# Nanobody mutations against an actinomycete polyketide cyclase

The target is an Actinomycetes protein, or one domain of it, annotated as polyketide cyclase / dehydrase and lipid transport.

Target: MTDDVRDLRVHVARPVAEVHAFASAPANLPRWAPGLGRAVRRDGDDWFVEQPDGWARVRFTAPDEVGVLDHDVLTASGDTVHVGLRAVPADGGCDVLFTLRRPPGASDEELERDAALVAADLERLRQVVESEDPSGA

Starting nanobody: QVQLAETGGGLVQPGGARTLSCAASESNLKFFTLGWYRQAPGKPRELVAEISYDGRTTYGDSLKGRFTISRDNAANTVNLQMNNLAPEDTALYYCNAKRRYYGLLLDYWGQGTQVTVSS

Predicted complex (target, then binder):
Amino acid sequence: MTDDVRDLRVHVARPVAEVHAFASAPANLPRWAPGLGRAVRRDGDDWFVEQPDGWARVRFTAPDEVGVLDHDVLTASGDTVHVGLRAVPADGGCDVLFTLRRPPGASDEELERDAALVAADLERLRQVVESEDPSGA
Amino acid sequence: QVQLAETGGGLVQPGGARTLSCAASESNLKFFTLGWYRQAPGKPRELVAEISYDGRTTYGDSLKGRFTISRDNAANTVNLQMNNLAPEDTALYYCNAKRRYYGLLLDYWGQGTQVTVSS
């Protein structure tokens, strides 16, 4: 039996502030989390990602709080998920921590497959951030 | 985005057989639960067959034995073998791929391929 919560992590060899600046920008989501949506659209102060059922709203809950990358996804069908995501200082950079919660009715197999996708996205985040020019001020 | 393309539809004589195939262009289907659905004119879309990541299958009522779903992860396809077709099998057949992503259940659909069984 798998626990109802999975903590997944990746170490990024960049300061928390750099990881936060990249990952808290909704325009960057397709670059590291392409499964959430292949395209991003802005409408006023709101950000949307293109999902199969239509545009989903993405809202970071505390984007000014460095290291807090939590966000909500509200789908076109009205489903809502909270993504628990943190970047914390660690030797040589930071650790990015994703809290994956089992949705109601999901099997152990479904949770394991989702966790594998999360791990792949975290690795993609690491690769993109570590390859970026640190010129962002 | 997962894009799914069905092939293999067309006109079939009663009692005939046909294989539908579905391929993806931008995603590895091994991460998905795959399925075939159909919709006849004036009827709701119904499950024909579903195959999980590990190969477990589920069939719509009365279709097991005549219809067989299979997946070929190396070819990145899902197939539906249909045998002993009858006019009531006439429908638009859709490929479906679904997976959990960050807890959300995401469903992807093809455009559909028409199977018409002459009466």

The site combines a hydrophobic patch (including L36, V81, V83 and F98) with a charged helix carrying E109, E110, R113, D114 and D121. The nanobody's CDR3 reaches both, while CDR2 sits near the start of that helix.

All structures and binding outcomes here are computed, with nothing measured in the lab. Numbering is sequential along each chain, not an antibody scheme. Each variant is built on the reference, meaning the best design so far.

## 1. Positions 54 and 102

With D to K at position 54 and Y to W at position 102, predicted affinity stands above that of the starting design. In CDR2, D54 sits near the like charge of target E109, whereas K54 packs on it and forms a salt bridge with target E112. In CDR3, the larger W102 keeps tyrosine's hydrogen bonds to target D114 and D121 and reaches W32, A33 and L36. Either mutation could explain the gain, and both carry forward.

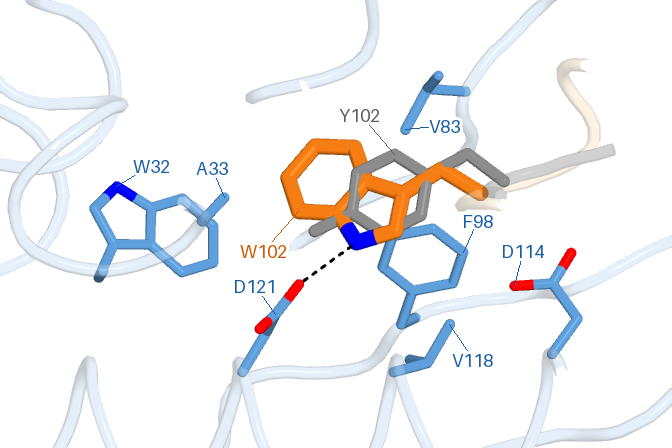
Y to W at position 102 near target W32, F98 and D121, with the old side chain gray, the new one orange and target residues blue. In every panel, a dashed line is a polar contact in that particular model; the discussion ignores those that don't recur across predictions.

## 2. Position 53

Next is Y to L at position 53, which is predicted to do little to binding. Leucine still rests against target E109 and R113 and adds E110, but the hydrogen bond to E109's backbone goes, as does binder K54's salt bridge. The ring seems dispensable. The reference is unchanged.

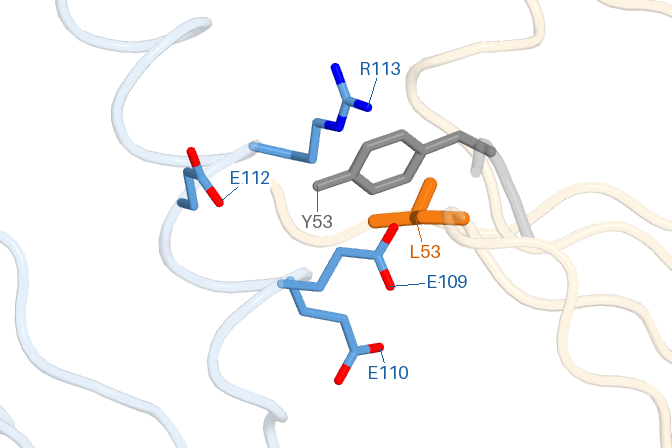
Y to L at position 53, beside target E109, E110 and R113.

## 3. Positions 31 and 103

With F to Y at position 31 and G to Y at position 103, the modelled hold on the target is far looser. The nanobody adopts a different pose: CDR1 residue 31 leaves target R113 for P104, and Y103 lies against target L36, L117 and D121, previously partners of binder Y101. Possibly the original pose has no room for a ring at 103.

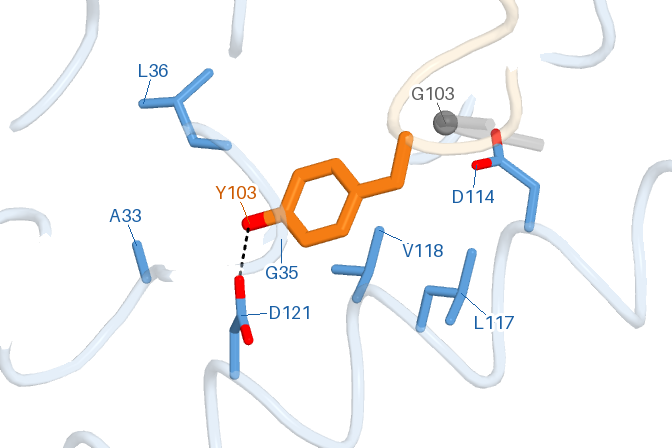
G to Y at position 103 near target L36, L117 and D121, with the old binder overlaid on the new pose.

## 4. Positions 53, 100 and 101

The variant with Y to L at position 53, R to W at position 100 and Y to R at position 101 gains predicted affinity. W100 gives up arginine's salt bridge with target E110 but hydrogen-bonds to it, and its broad ring adds A106 to the packing on P103. R101 replaces tyrosine's hydrogen bond to target D121 with a salt bridge, still touching L36 and L117.

Since L53 alone changes little, the CDR3 pair is the likelier cause. All three mutations enter the reference.

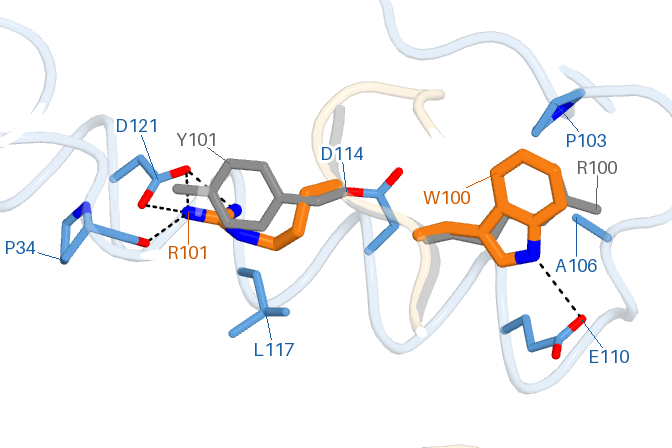
R to W at position 100 and Y to R at position 101, near target P103, E110 and D121.

## 5. Positions 53, 54 and 101

For L to V at position 53, K to S at position 54 and R to G at position 101, the computed verdict is much worse binding. V53 retains only target R113, while S54 hydrogen-bonds to target E109. G101 hardly meets the target, losing arginine's packing and its bridge to D121. That looks like the main cost, though it isn't isolated.

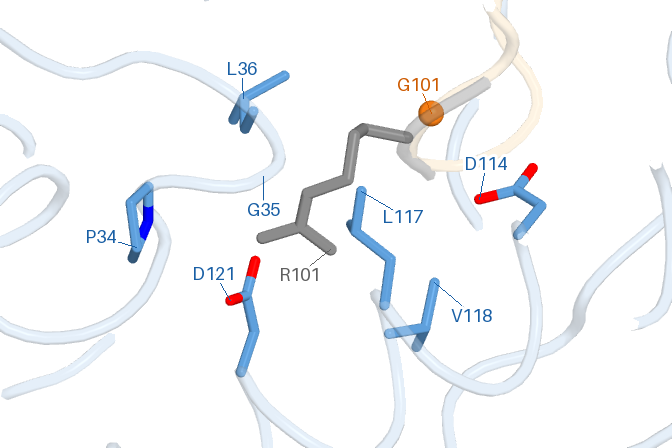
R to G at position 101, near target L36, L117 and D121.

## 6. Positions 52, 101 and 103

After S to A at position 52, R to S at position 101 and G to S at position 103, expected affinity falls far below the reference's. No reliable pose emerges, so the new contacts are unknown. In general terms, alanine lacks the hydroxyl that bonds to target E109, and serine cannot replace arginine's charge opposite target D121.

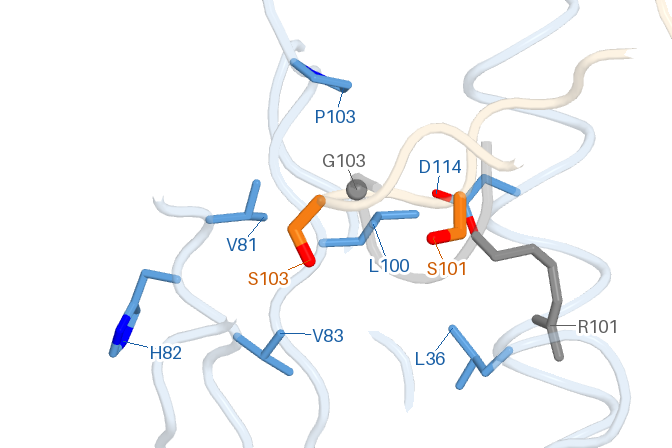
R to S at position 101 and G to S at position 103, overlaid on the earlier pose near target L36, V81 and D114.

## 7. Position 53

L to K at position 53 is predicted to reduce binding. Lysine forms a salt bridge with target E110 but loses leucine's contacts with E109 and R113. Binder T33 and S52 also lose their hydrogen bonds to target E110 and E109. The new charge pair apparently costs more than it brings.

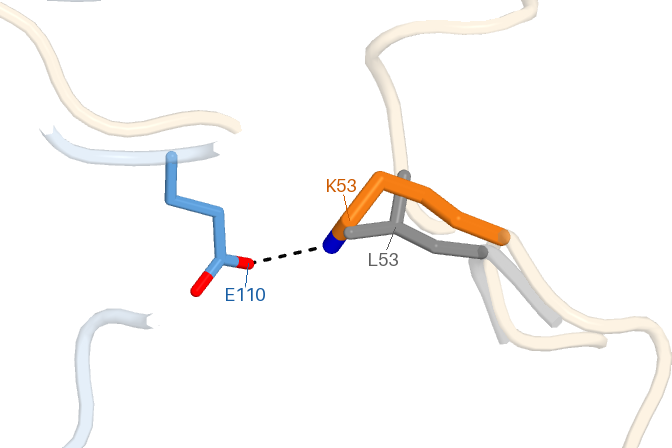
L to K at position 53 beside target E110, with the old binder overlaid on the new pose.

## 8. Positions 31, 53 and 108

With F to W at position 31, L to F at position 53 and Y to K at position 108, the predicted grip is looser. W31 still leans on target R113, while F53 loses target E110 and the hydrogen bond to E109. At the end of CDR3, K108 only grazes target P52 and drops tyrosine's hydrogen bond to the G35 backbone. Any of these losses could matter.

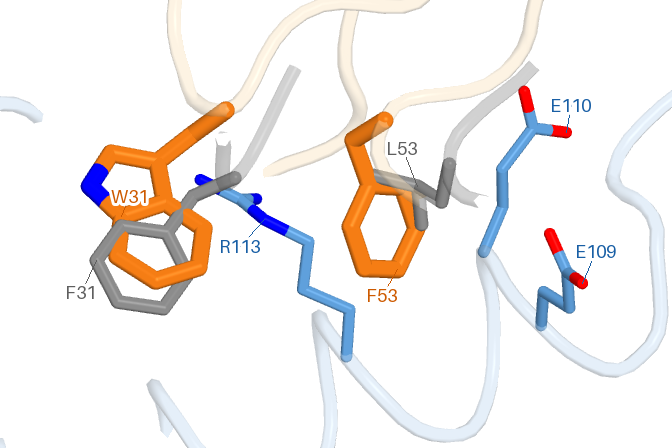
F to W at position 31 and L to F at position 53, near target E109, E110 and R113.

## 9. Positions 33 and 104

The variant with T to Q at position 33 and L to F at position 104 loses affinity in the prediction. F104 extends leucine's packing on target V73 and V81 to L36 and T75. However, Q33 loses threonine's hydrogen bond to target E110, and binder S52 and L53 lose theirs to target E109. The added packing does not seem to compensate.

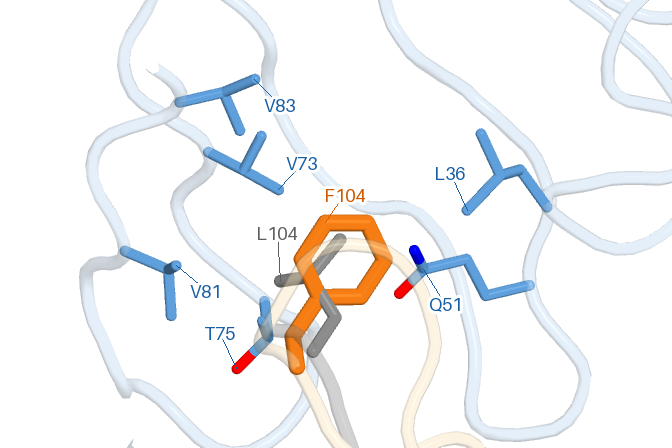
L to F at position 104, near target L36, V73, T75 and V81.

## 10. Position 31

For F to D at position 31, the verdict is improved predicted binding. Phenylalanine simply packs on target R113, whereas aspartate forms a salt bridge with it. Matching that charge probably explains the gain, even though binder K30 now sits near the same arginine. D31 joins the reference.

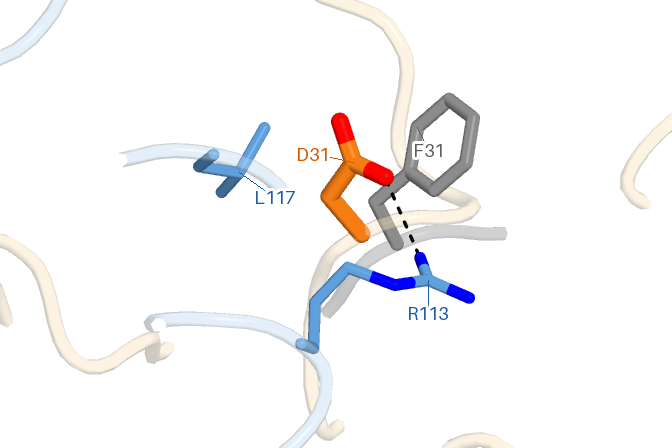
F to D at position 31, beside target R113.

## 11. Positions 103 and 104

With G to I at position 103 and L to F at position 104, computed affinity stands far below the reference's. I103 keeps the backbone hydrogen bond to target D114 and adds packing on V81, F98, L100 and P103, while F104 adds target L36. Yet binder R101 loses its bond to target P34, and binder W102 leaves target L29. The extra bulk may displace the loop.

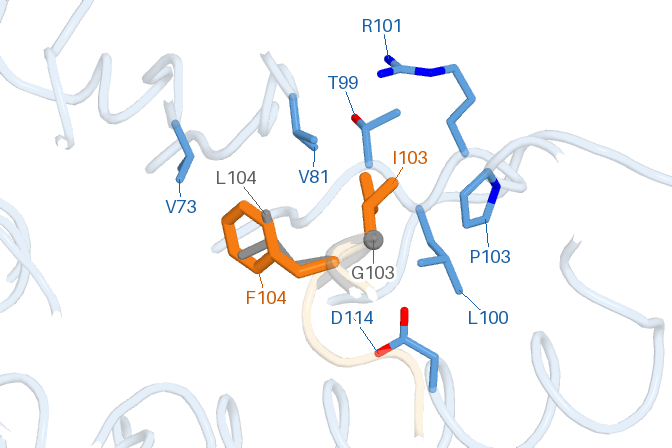
G to I at position 103 and L to F at position 104, near target V73, V81 and L100.

## 12. Positions 101 and 103

R to V at position 101 plus G to Y at position 103 is predicted to reduce binding sharply. V101 touches target G35 and L36 but cannot pair with D121. Y103 adds contacts with target V81 and P103, while binder W100 loses its hydrogen bond to target E110. Lost charge and crowding are both plausible causes.

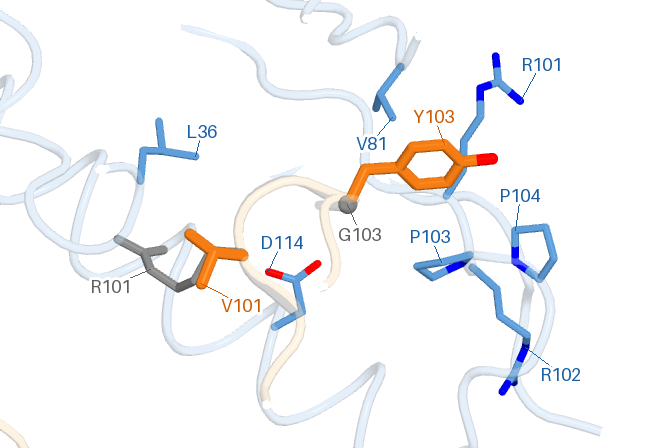
R to V at position 101 and G to Y at position 103, near target L36, V81 and P103.

## 13. Positions 29, 30 and 33

With L to I at position 29, K to E at position 30 and T to V at position 33, the modelled hold is about as firm as before. Neither residue at 29 makes steady contact. E30 removes the like charge near target R113 but scarcely reaches it, and V33 packs on target E110 instead of hydrogen-bonding. These effects may be small or may cancel, and the reference stays.

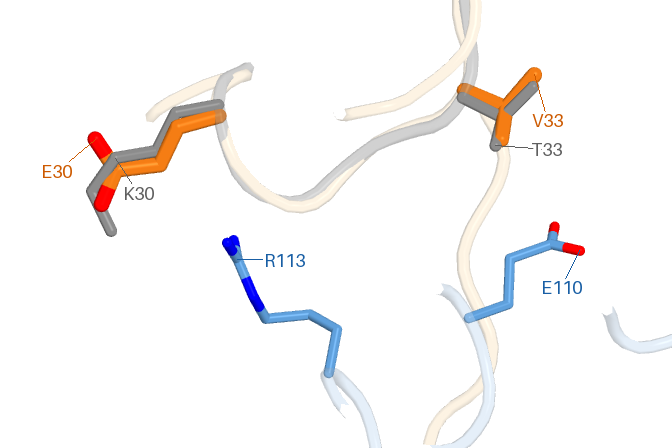
K to E at position 30 and T to V at position 33, near target R113 and E110.

## 14. Positions 31 and 102

The variant with D to F at position 31 and W to R at position 102 loses a great deal of predicted affinity. F31 undoes the helpful salt bridge with target R113. R102 loses tryptophan's packing on target L29, W32, A33 and V83, along with its hydrogen bond to D121. A charged side chain probably suits this hydrophobic pocket poorly.

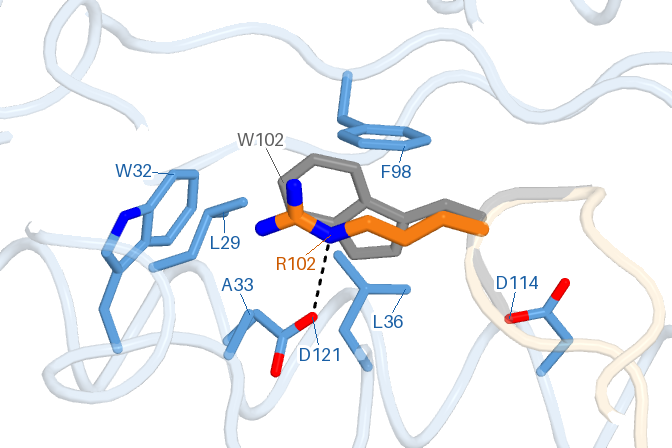
W to R at position 102, near target L29, W32, F98 and D121.

## 15. Position 104

For L to V at position 104, predicted binding is steady. Valine touches target V73 and V81 just as leucine does, so the shorter hydrophobic side chain appears sufficient. The reference keeps leucine.

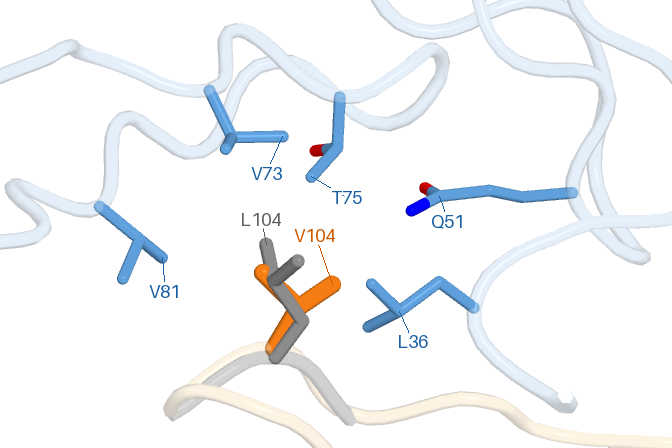
L to V at position 104, beside target V73 and V81.

## 16. Position 106

After L to S at position 106, predicted affinity stands below the reference's. Leucine, in CDR3, spans target L36, Q51 and P52, while small, polar serine retains only P52. The lost packing is the likely cause.

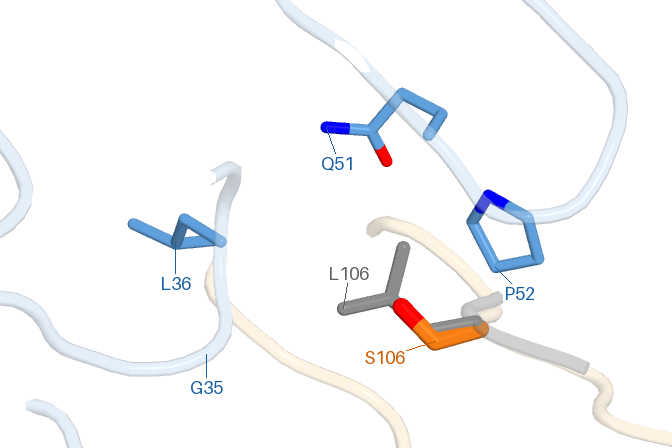
L to S at position 106, near target L36, Q51 and P52.

## What the predictions favor

The best design is variant 10, predicted to bind far better than the start, with a confidently modelled interface. It carries D31, L53, K54, W100, R101 and W102.

Final sequence: QVQLAETGGGLVQPGGARTLSCAASESNLKDFTLGWYRQAPGKPRELVAEISLKGRTTYGDSLKGRFTISRDNAANTVNLQMNNLAPEDTALYYCNAKRWRWGLLLDYWGQGTQVTVSS

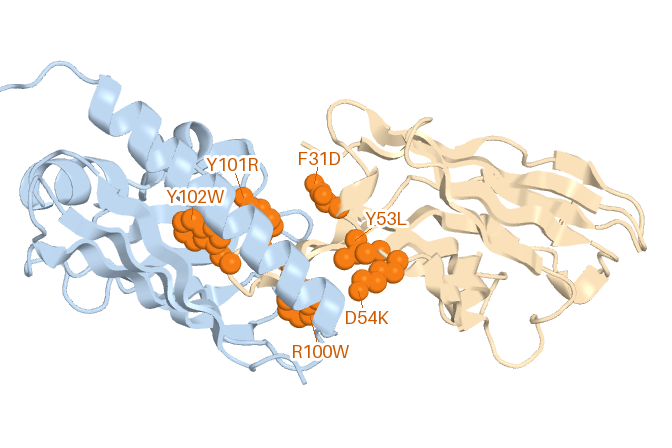
The final complex, with the target pale blue, the binder pale orange and side chains that differ from the start as orange spheres.

The predictions favor an interface carried by CDR3: tryptophan at 100 against target P103 and E110, arginine at 101 facing target D121, and tryptophan at 102 in the hydrophobic pocket. These arrive in combinations, so their separate shares are uncertain. Binder position 104 accepts leucine or valine, and 106 prefers leucine to serine.

Along the helix, the predictions favor aspartate at binder position 31 opposite target R113, leucine or tyrosine at 53, and probably lysine over aspartate at 54 beside target E109.

Keep glycine at 103, since every variant replacing it is predicted to bind far worse, although none changes it alone. With the same caveat, avoid short side chains at 101, arginine at 102 and phenylalanine at 104. Avoid lysine at 53 too, as its salt bridge comes at the expense of neighboring contacts.